# Reshaping a minibinder against the CUB domain of dpy-31

Here is our target, the CUB domain of the zinc metalloproteinase dpy-31 from Haemonchus contortus: CGGRIQVNSGWTRFSSPGYPREFKEGQECSWLLVAPPGQVVEMQFIGEFEMYCKVRHSLCMDYVEVRNSTDFANTGMRYCCYGTPSTSIRSATTDLVVLFRSFYRGGRGFEARARAL

And here is our starting minibinder, 79 residues long: SRYEDFWDPVFKELDRIYDENPGDYRRIYRRVLRLKEEVKEIARRLSDRERRFRRFIREDVEPQLDQVLEEIEEEIRNN

Predicted structure:
């Protein structure tokens, strides 16, 4: 799962393995979304979104992490819990990195779409 | 699973720390920091054959404990 996705002006979809069926525990997926030179990536979550979290302590056990740049020294934004995030995410460069980690319980997962702007 | 078996005691200890110290954010901070150090030591002592589990601790567990510590620091700073 994962891989390099070159995006253009149209929407390209990607998802957790088996979506909308439950993903399996212990998966690690990485997507590199690449826009043409001079453009950036826009990403949105679509459909149903379900990843286990502990609400009391705001802990993401299963999550999608989006990194706005290639600087891997810092943690990106992690999305988890229940309910599709409504925000549009834009990369700072031509690249957007998306990580999916399912180290806890499983769930429906996520579906997303991305395009170049 | 092994990942769940690791997380569950961490959650239980976090709950205990907060329940035992209501409103005492400086004490909560110190105890969560101690928990983070214990988690770091477990990762350090894993064998070379357990690189994936060590990575799970370092990349998934430790950063989320860091986030908890930052939230506690903000509570202390704002009071």
């Amino acid at each position: 799962c994962g891989g390099r996705i070159q995006v253009n002006s149209g929407w390209t979809r990607f998802s957790s393995p088996g979506y909308p069926r439950e993903f399996k525990e212990g998966q690690e997926c990485s997507w590199l979304l690449v826009a043409p030179p001079g453009q950036v990536v826009e990403m949105q979550f679509i459909g149903e979104f379900e990843m286990y979290c502990k609400v009391r302590h705001s802990l993401c056990m299963d999550y999608v992490e989006v990194r706005n740049s290639t600087d891997f020294a810092n943690t990106g934004m992690r999305y988890c819990c229940y309910g599709t995030p409504s925000t549009s995410i834009r990369s700072a460069t031509t690249d957007l990195v998306v990580l999916f980690r399912s180290f806890y319980r499983g769930g429906r997962g996520f579906e997303a779409r991305a395009r170049a702007l | 699973s092994r990942y769940e078996d690791f997380w569950d005691p961490v959650f239980k200890e976090l709950d205990r720390i907060y329940d035992e110290n209501p409103g005492d954010y400086r004490r909560i901070y110190r105890r969560v920091l101690r928990l983070k150090e214990e988690v770091k030591e477990i990762a350090r002592r894993l064998s070379d054959r357990e690189r994936r589990f060590r990575r799970f601790i370092r990349e998934d567990v430790e950063p989320q404990l860091d986030q908890v510590l930052e939230e506690i620091e903000e509570e202390i700073r704002n009071n």

Every structure and every verdict on binding that follows came from computation, and none from measurement.

Let's begin with the site. One target loop offered basic Lys54 and Arg56, then His57, Ser58 and the hydrophobic stretch Leu59, Cys60 and Met61. Another displayed aromatic Phe103 and Tyr104, while strands contributed Glu28, Tyr63 and Arg78.

The binder met this surface with helices 1 and 3. On helix 1, Trp7 and Phe11 lay against target Met61 and Tyr104, and Asp15 and Asp19 paired with target Arg56. On helix 3, Asp60 hydrogen-bonded to target Tyr63, and Gln64 to the backbone of target Cys60. In each round, a script changed the best design so far, which we'll call the current lead.

## Round 1: D8L, F11E and R55H

With D8L, F11E and R55H, the prediction was that the binder might well bind just as before. Binder Glu11 traded packing against target Leu59 for a salt bridge to Lys54, while binder His55 lost the bridge to target Glu28. Gains and losses may have cancelled, and the starting design stayed.

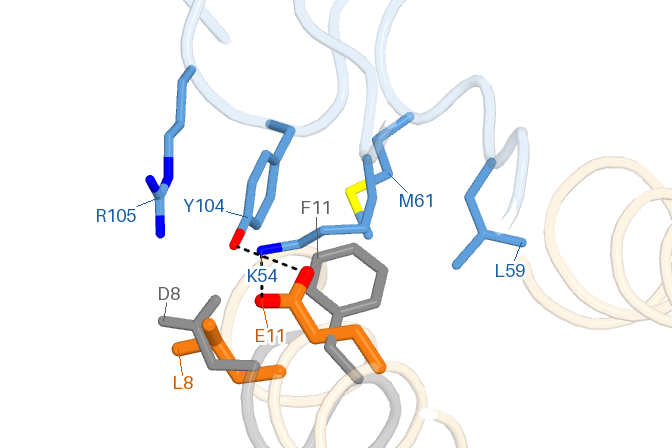
F11E and D8L, with old side chains gray, new ones orange, and target residues including Lys54, Met61 and Tyr104 blue. Each close-up shows one of several predicted models, with close polar atoms joined by dashes; a bond that most other predictions lack is treated as absent in the text.

## Round 2: P63A and Q64R

With P63A and Q64R, the modelled association seemed to deteriorate. The variant could not be placed reliably, so its contacts explained nothing. Binder Gln64 had nestled against target Leu59 and Cys60, where a long, charged arginine perhaps fitted poorly.

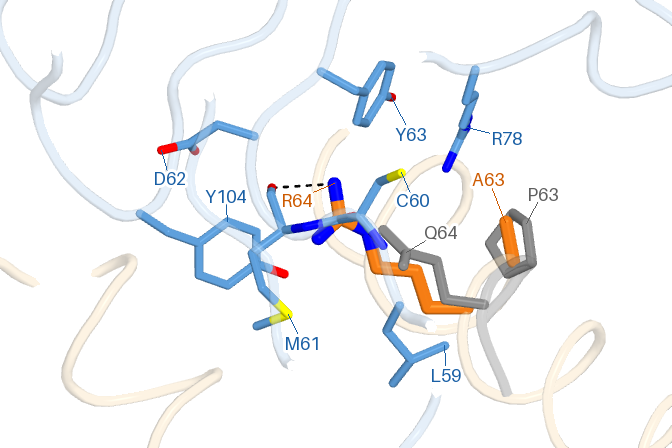
Q64R and P63A near target Leu59, Cys60, Tyr63 and Arg78.

## Round 3: S1N and D8P

Swapped into the current lead, S1N and D8P did not appreciably alter predicted binding and were not kept. Binder Ser1 and Asp8 had hydrogen-bonded to target Glu25 and Tyr104, which their replacements only grazed. Those bonds therefore looked dispensable.

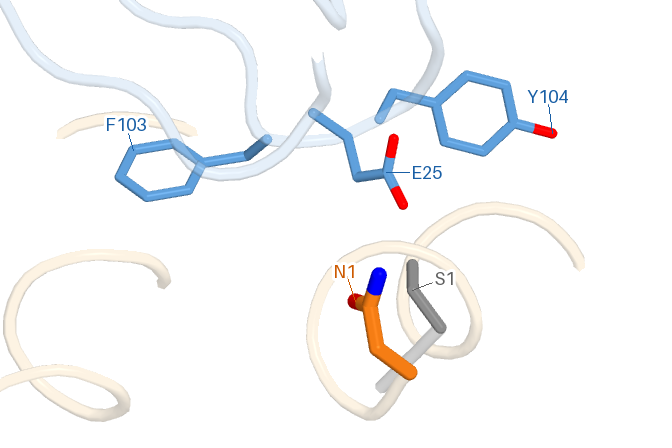
S1N beside target Glu25, Phe103 and Tyr104.

## Round 4: F56R, E59D and Q64S

Once F56R, E59D and Q64S were swapped in, the binder was predicted to bind much like the current lead, which stayed. Binder Arg56 still leaned on target Phe103, and binder Asp59 kept a backbone hydrogen bond with target Arg78. Little Ser64 preserved the binder's bond to target Cys60 and added one to Arg78, which may explain the tolerance.

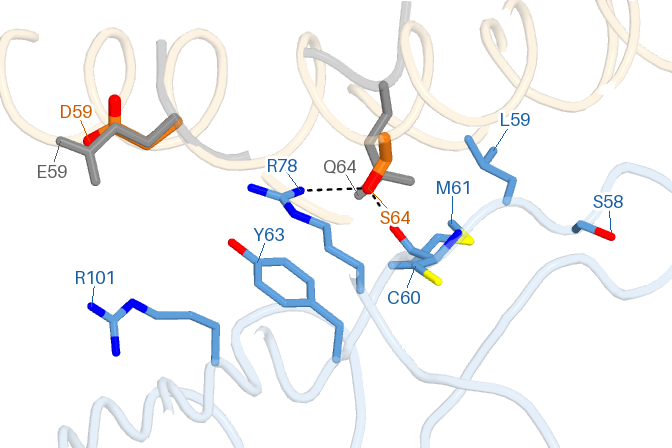
Q64S and E59D near target Cys60, Arg78 and Arg101.

## Round 5: D19E and P63S

With D19E and P63S, the binder was expected to bind less avidly. Binder Asp19 had formed a salt bridge with target Arg56, whereas Pro63 had hardly met the target. Glutamate kept the charge, so side-chain length or the missing proline may have mattered, but no dependable structure emerged to tell us.

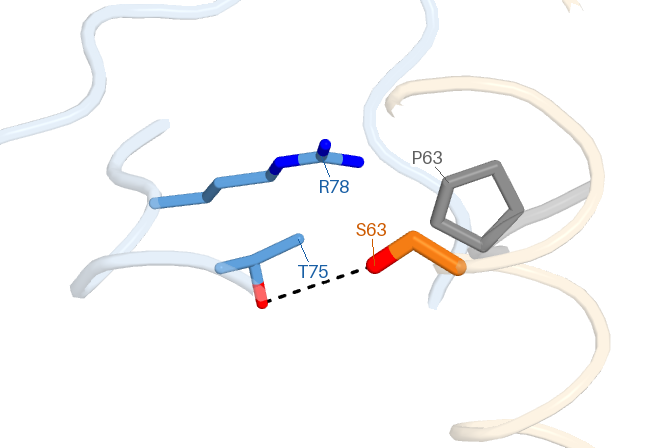
P63S beside target Thr75 and Arg78.

## Round 6: Y3M and D19Q

With Y3M and D19Q, the computed association seemed to worsen, and the binding geometry became uncertain. The binder gave up an aromatic ring against target Phe103 and a negative charge beside target Arg56. Either loss could have been responsible.

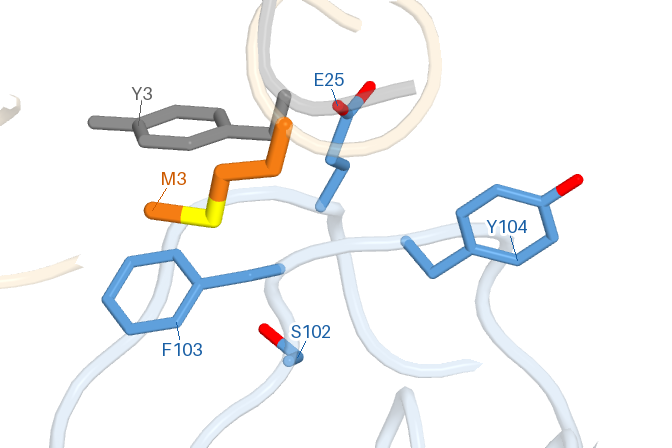
Y3M, with the variant laid onto the earlier design's pose, near target Glu25, Phe103 and Tyr104.

## Round 7: F11D and E71R

Introduced into the current lead, F11D and E71R boosted predicted binding, and both were carried forward. Binder Asp11 covered less surface than phenylalanine but put an acid against target Lys54. Binder Glu71 had only brushed target Ser58; arginine, a long hydrogen-bond donor, reached the backbone of target His57. Both made chemical sense, and we cannot divide the credit.

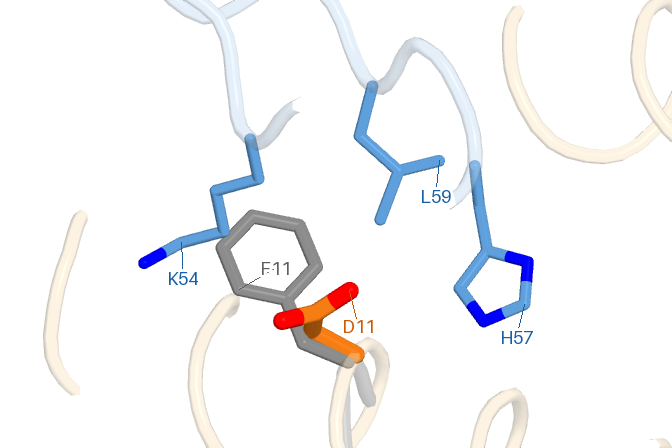
F11D, with the old binder laid onto the new pose, near target Lys54, His57 and Leu59.

## Round 8: D11Y, L14A and D15Q

After D11Y, L14A and D15Q went in, the design ended up a far weaker binder in the prediction, with no trustworthy placement. Binder Asp11, Leu14 and Asp15 had together gripped the target loop from Lys54 to Leu59. Removing acids and trimming the leucine plausibly loosened that grip.

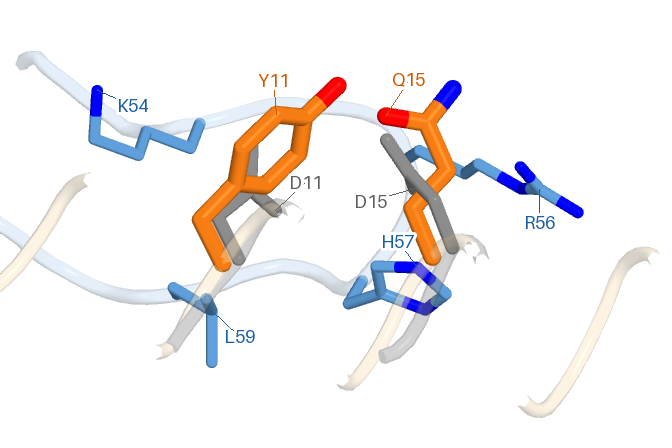
D11Y and D15Q, overlaid on the earlier design's pose, near target Lys54, Arg56, His57 and Leu59.

## Round 9: D60N

With D60N, the model suggested that the binder might well bind as before, so the current lead stood. Binder Asn60 lost the hydrogen bond to target Tyr63 and the salt bridge to Arg78, yet still rested on target Tyr63 and Phe103. A negative charge seemed optional here.

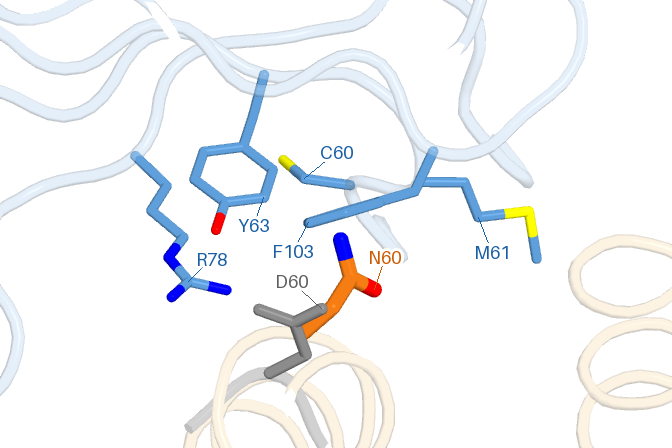
D60N among target Tyr63, Arg78 and Phe103.

## Round 10: D8S, D15E and Q64H

With D8S, D15E and Q64H, the predicted association seemed to deteriorate sharply. Binder Asp8 and Asp15 had paired with target Lys54 and Arg56, and binder Gln64 had bonded to target Cys60. A longer acid or a rigid ring might have spoiled that fit, but the new complex was too uncertain to read.

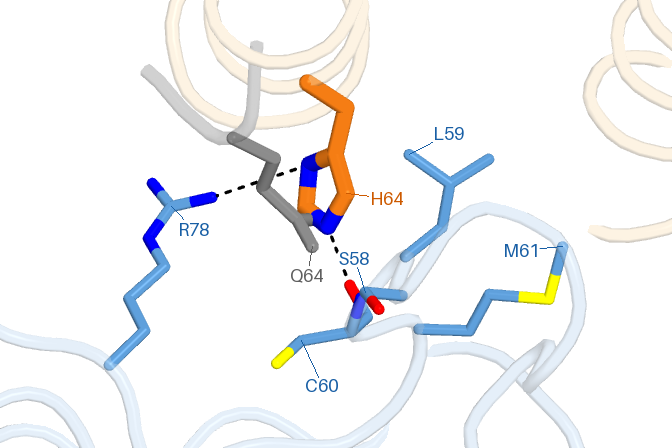
Q64H beside target Leu59, Cys60 and Arg78.

## Round 11: Q67E

Swapped into the current lead, the Q67E change greatly boosted predicted binding and was kept. Binder Gln67 had merely skimmed target Gly76, Met77 and Arg78; glutamate formed a salt bridge with that arginine. Notice how clean this comparison was: a lone change, nearly the same shape, and a new charge. Contacts also shifted along binder helix 1, but the new pairing was the likeliest cause.

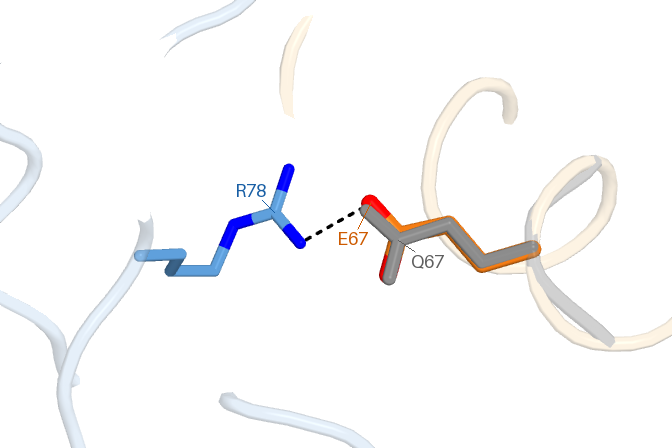
Q67E, with the old binder laid onto the new pose, beside target Arg78.

## Round 12: D60T

Once D60T was swapped in, the design ended up a weaker predicted binder. Its Thr60 retained the contacts with target Tyr63 and Phe103 but lost a salt bridge to Arg101. We might blame the charge, except that neutral asparagine had been tolerated here. The contacts did not settle this one.

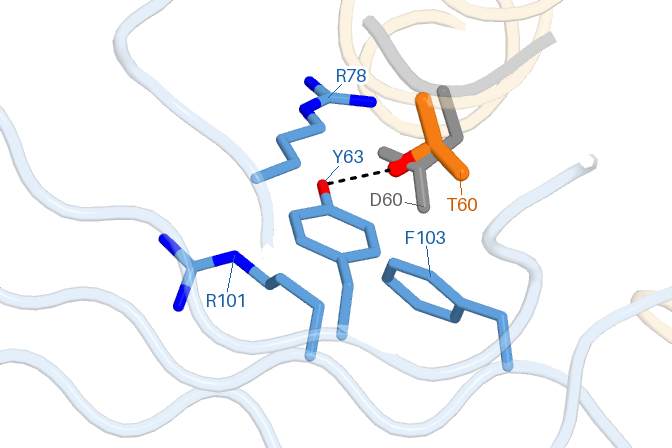
D60T among target Tyr63, Arg78, Arg101 and Phe103.

## Round 13: L14I and R71G

With L14I and R71G, the binder was expected to bind far less avidly, and no reliable arrangement emerged. Binder Leu14 and Arg71 had both engaged target His57, from different helices. Isoleucine's different branching and glycine's missing side chain could have disturbed those contacts, or the helices themselves.

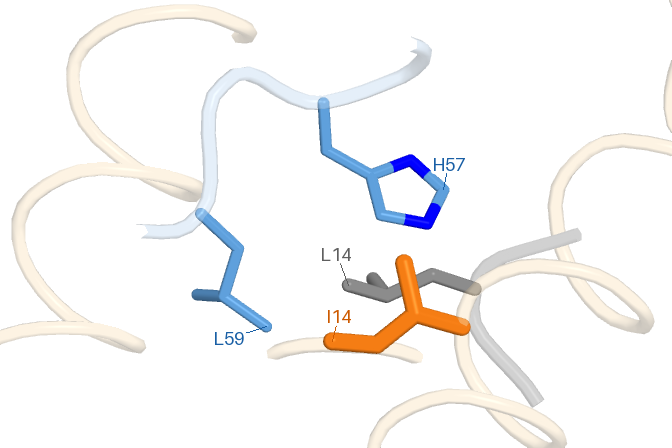
L14I beside target His57 and Leu59.

## Round 14: P9A, D11V and D60S

With P9A, D11V and D60S, the modelled association seemed to improve, and this became the current lead. Binder Val11 still lay against target Lys54, and binder Ser60 kept the bond to target Tyr63 and the packing with Phe103, though both surrendered salt bridges. Binder position 9 made no lasting contact before or after, but replacing proline may have steadied helix 1. The contacts offered no clear explanation, and no change could claim the gain alone.

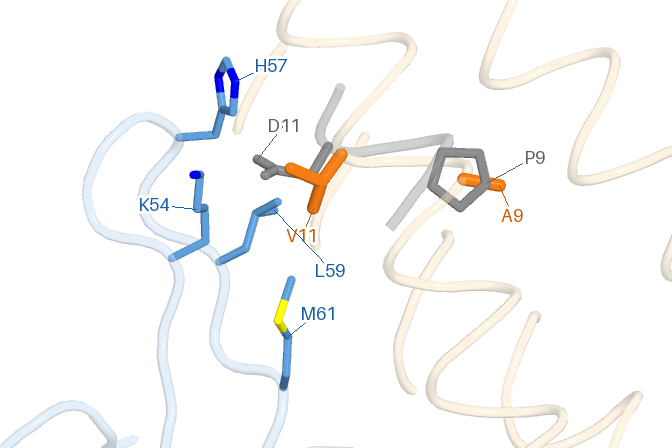
D11V and P9A, with target Lys54, His57, Leu59 and Met61.

## Round 15: D8M and R71L

Placed in the current lead, D8M and R71L impaired predicted binding. Binder Met8 touched target Tyr104 without the former hydrogen bond, and binder Leu71 could not bond to the backbone of target His57. Since position 8 had accepted nonpolar residues earlier, suspicion fell more on the lost arginine.

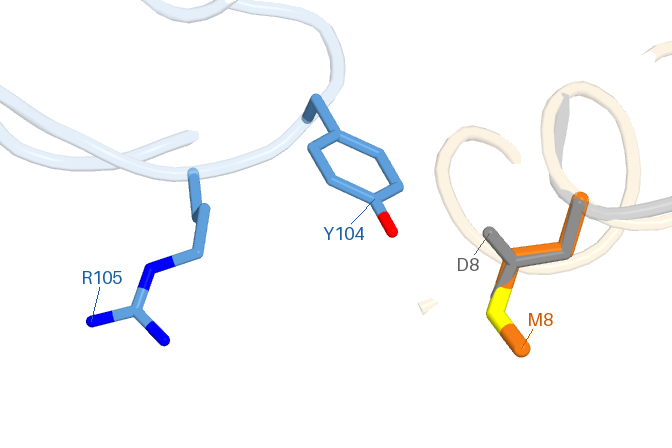
D8M beside target Tyr104 and Arg105.

## Round 16: E4M, N21T and S60T

After E4M, N21T and S60T went in, computed binding ended up about level with the current lead, which remained. Binder Met4 packed against target Glu25 and Tyr104 as glutamate had, and position 21 stayed off the interface. Binder Thr60 reproduced serine's contacts, so threonine was not always accompanied by a loss.

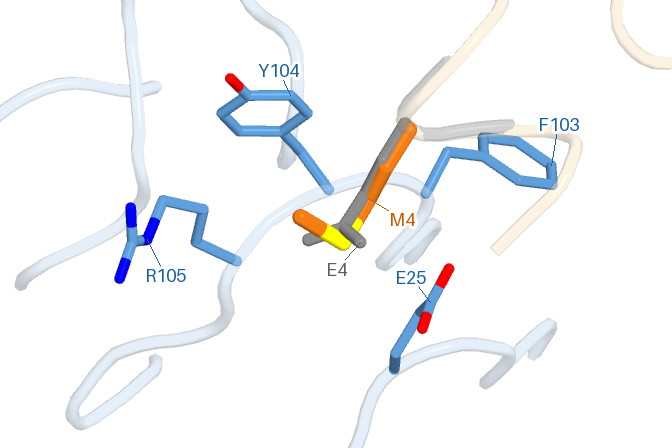
E4M near target Glu25, Tyr104 and Arg105.

## Round 17: D15G, F56Y and Q64L

With D15G, F56Y and Q64L, the binder was predicted to bind far less avidly, in no well-defined orientation. Glycine removed an acid facing target Arg56, tyrosine added a hydroxyl near target Phe103, and leucine's side chain could not hydrogen-bond to target Cys60. The lost polar contacts seemed the likelier culprits.

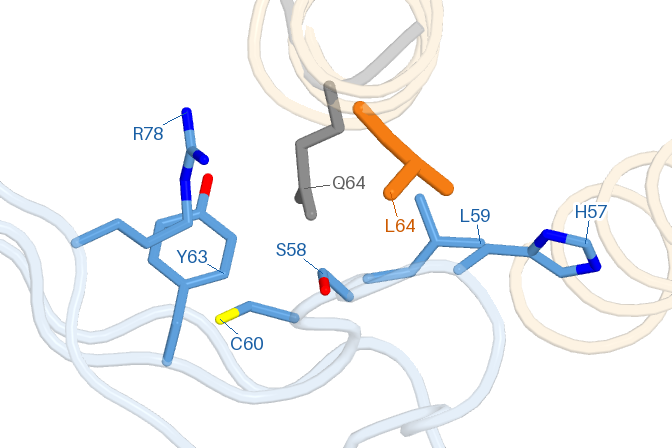
Q64L, overlaid on the earlier design's pose, near target Leu59, Cys60 and Arg78.

## Round 18: D19F

With D19F, the computed association seemed to deteriorate. Binder Asp19 had paired with target Arg56, while phenylalanine found no stable partner. Because this change came alone, it gave direct support to the idea that the aspartate mattered.

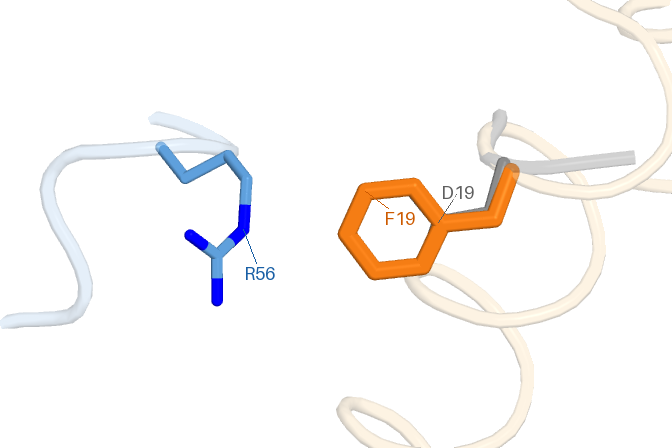
D19F beside target Arg56.

## Round 19: E4R and R71K

Swapped into the current lead, E4R and R71K left predicted binding essentially unaltered and were not kept. Binder Arg4 turned a like-charge encounter with target Glu25 into a salt bridge, while binder Lys71 bonded to target Ser58 instead of His57. The effects may have offset each other, or both may have been small.

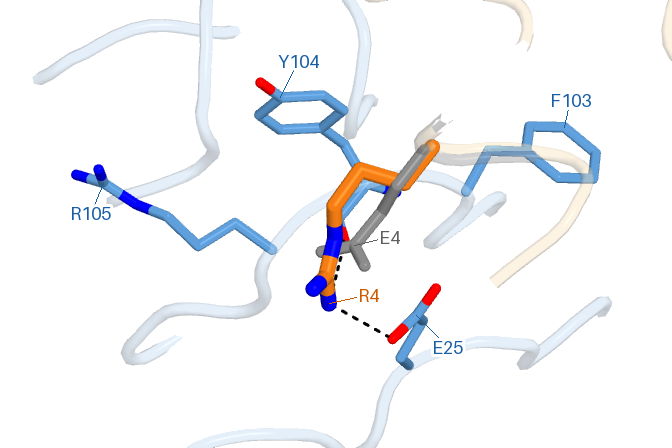
E4R near target Glu25, Tyr104 and Arg105.

## The design with P9A, F11V, D60S, Q67E and E71R

The best design overall came from round 14, and its predicted binding was far better than the start's, with a confidently modelled interface.

Here is its sequence: SRYEDFWDAVVKELDRIYDENPGDYRRIYRRVLRLKEEVKEIARRLSDRERRFRRFIRESVEPQLDEVLERIEEEIRNN

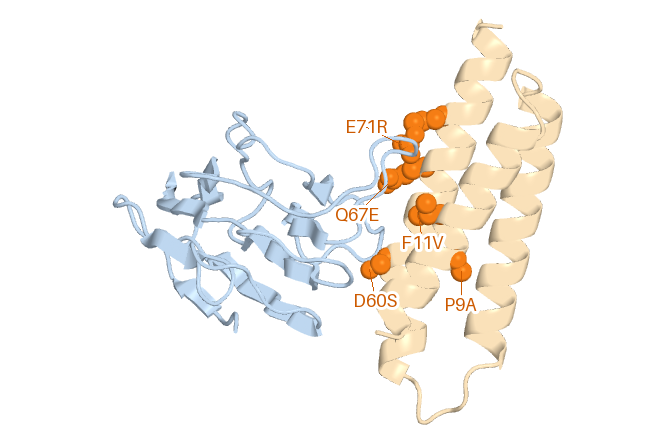
The whole final complex, with the target pale blue, the binder pale orange, and side chains that differ from the start as orange spheres.

## What this target wants from a binder

So what should we take away? The predictions favored well-placed acids opposite target Arg78 and Arg56. Binder Glu67 was the clearest case for the former, and Asp19 for the latter. Every replacement of binder Asp15 or its hydrophobic neighbor Leu14 accompanied a large loss, though always alongside other changes. Even variants with glutamate at 15 or 19 fared worse, so aspartate looked safest at both.

They also favored hydrogen-bond donors along the target loop: glutamine or serine at binder position 64, facing the backbone of target Cys60, and arginine, or perhaps lysine, at binder position 71, near target His57 and Ser58.

Elsewhere, charge seemed negotiable. The best design used compact Val11 against target Lys54 and small, polar Ser60 against target Tyr63, with Ala9 replacing a helical proline. Binder positions 1, 4 and 8 tolerated variety. The binder's aromatic Tyr3, Trp7, Tyr18 and Phe56 supplied packing, although none was tested alone.

The changes to avoid, on these predictions, were disturbing binder Leu14, Asp15 or Asp19, putting arginine, histidine or leucine at 64, and stripping the donor from 71. Replacing binder Pro63 also deserved caution, since both variants that did so lost ground.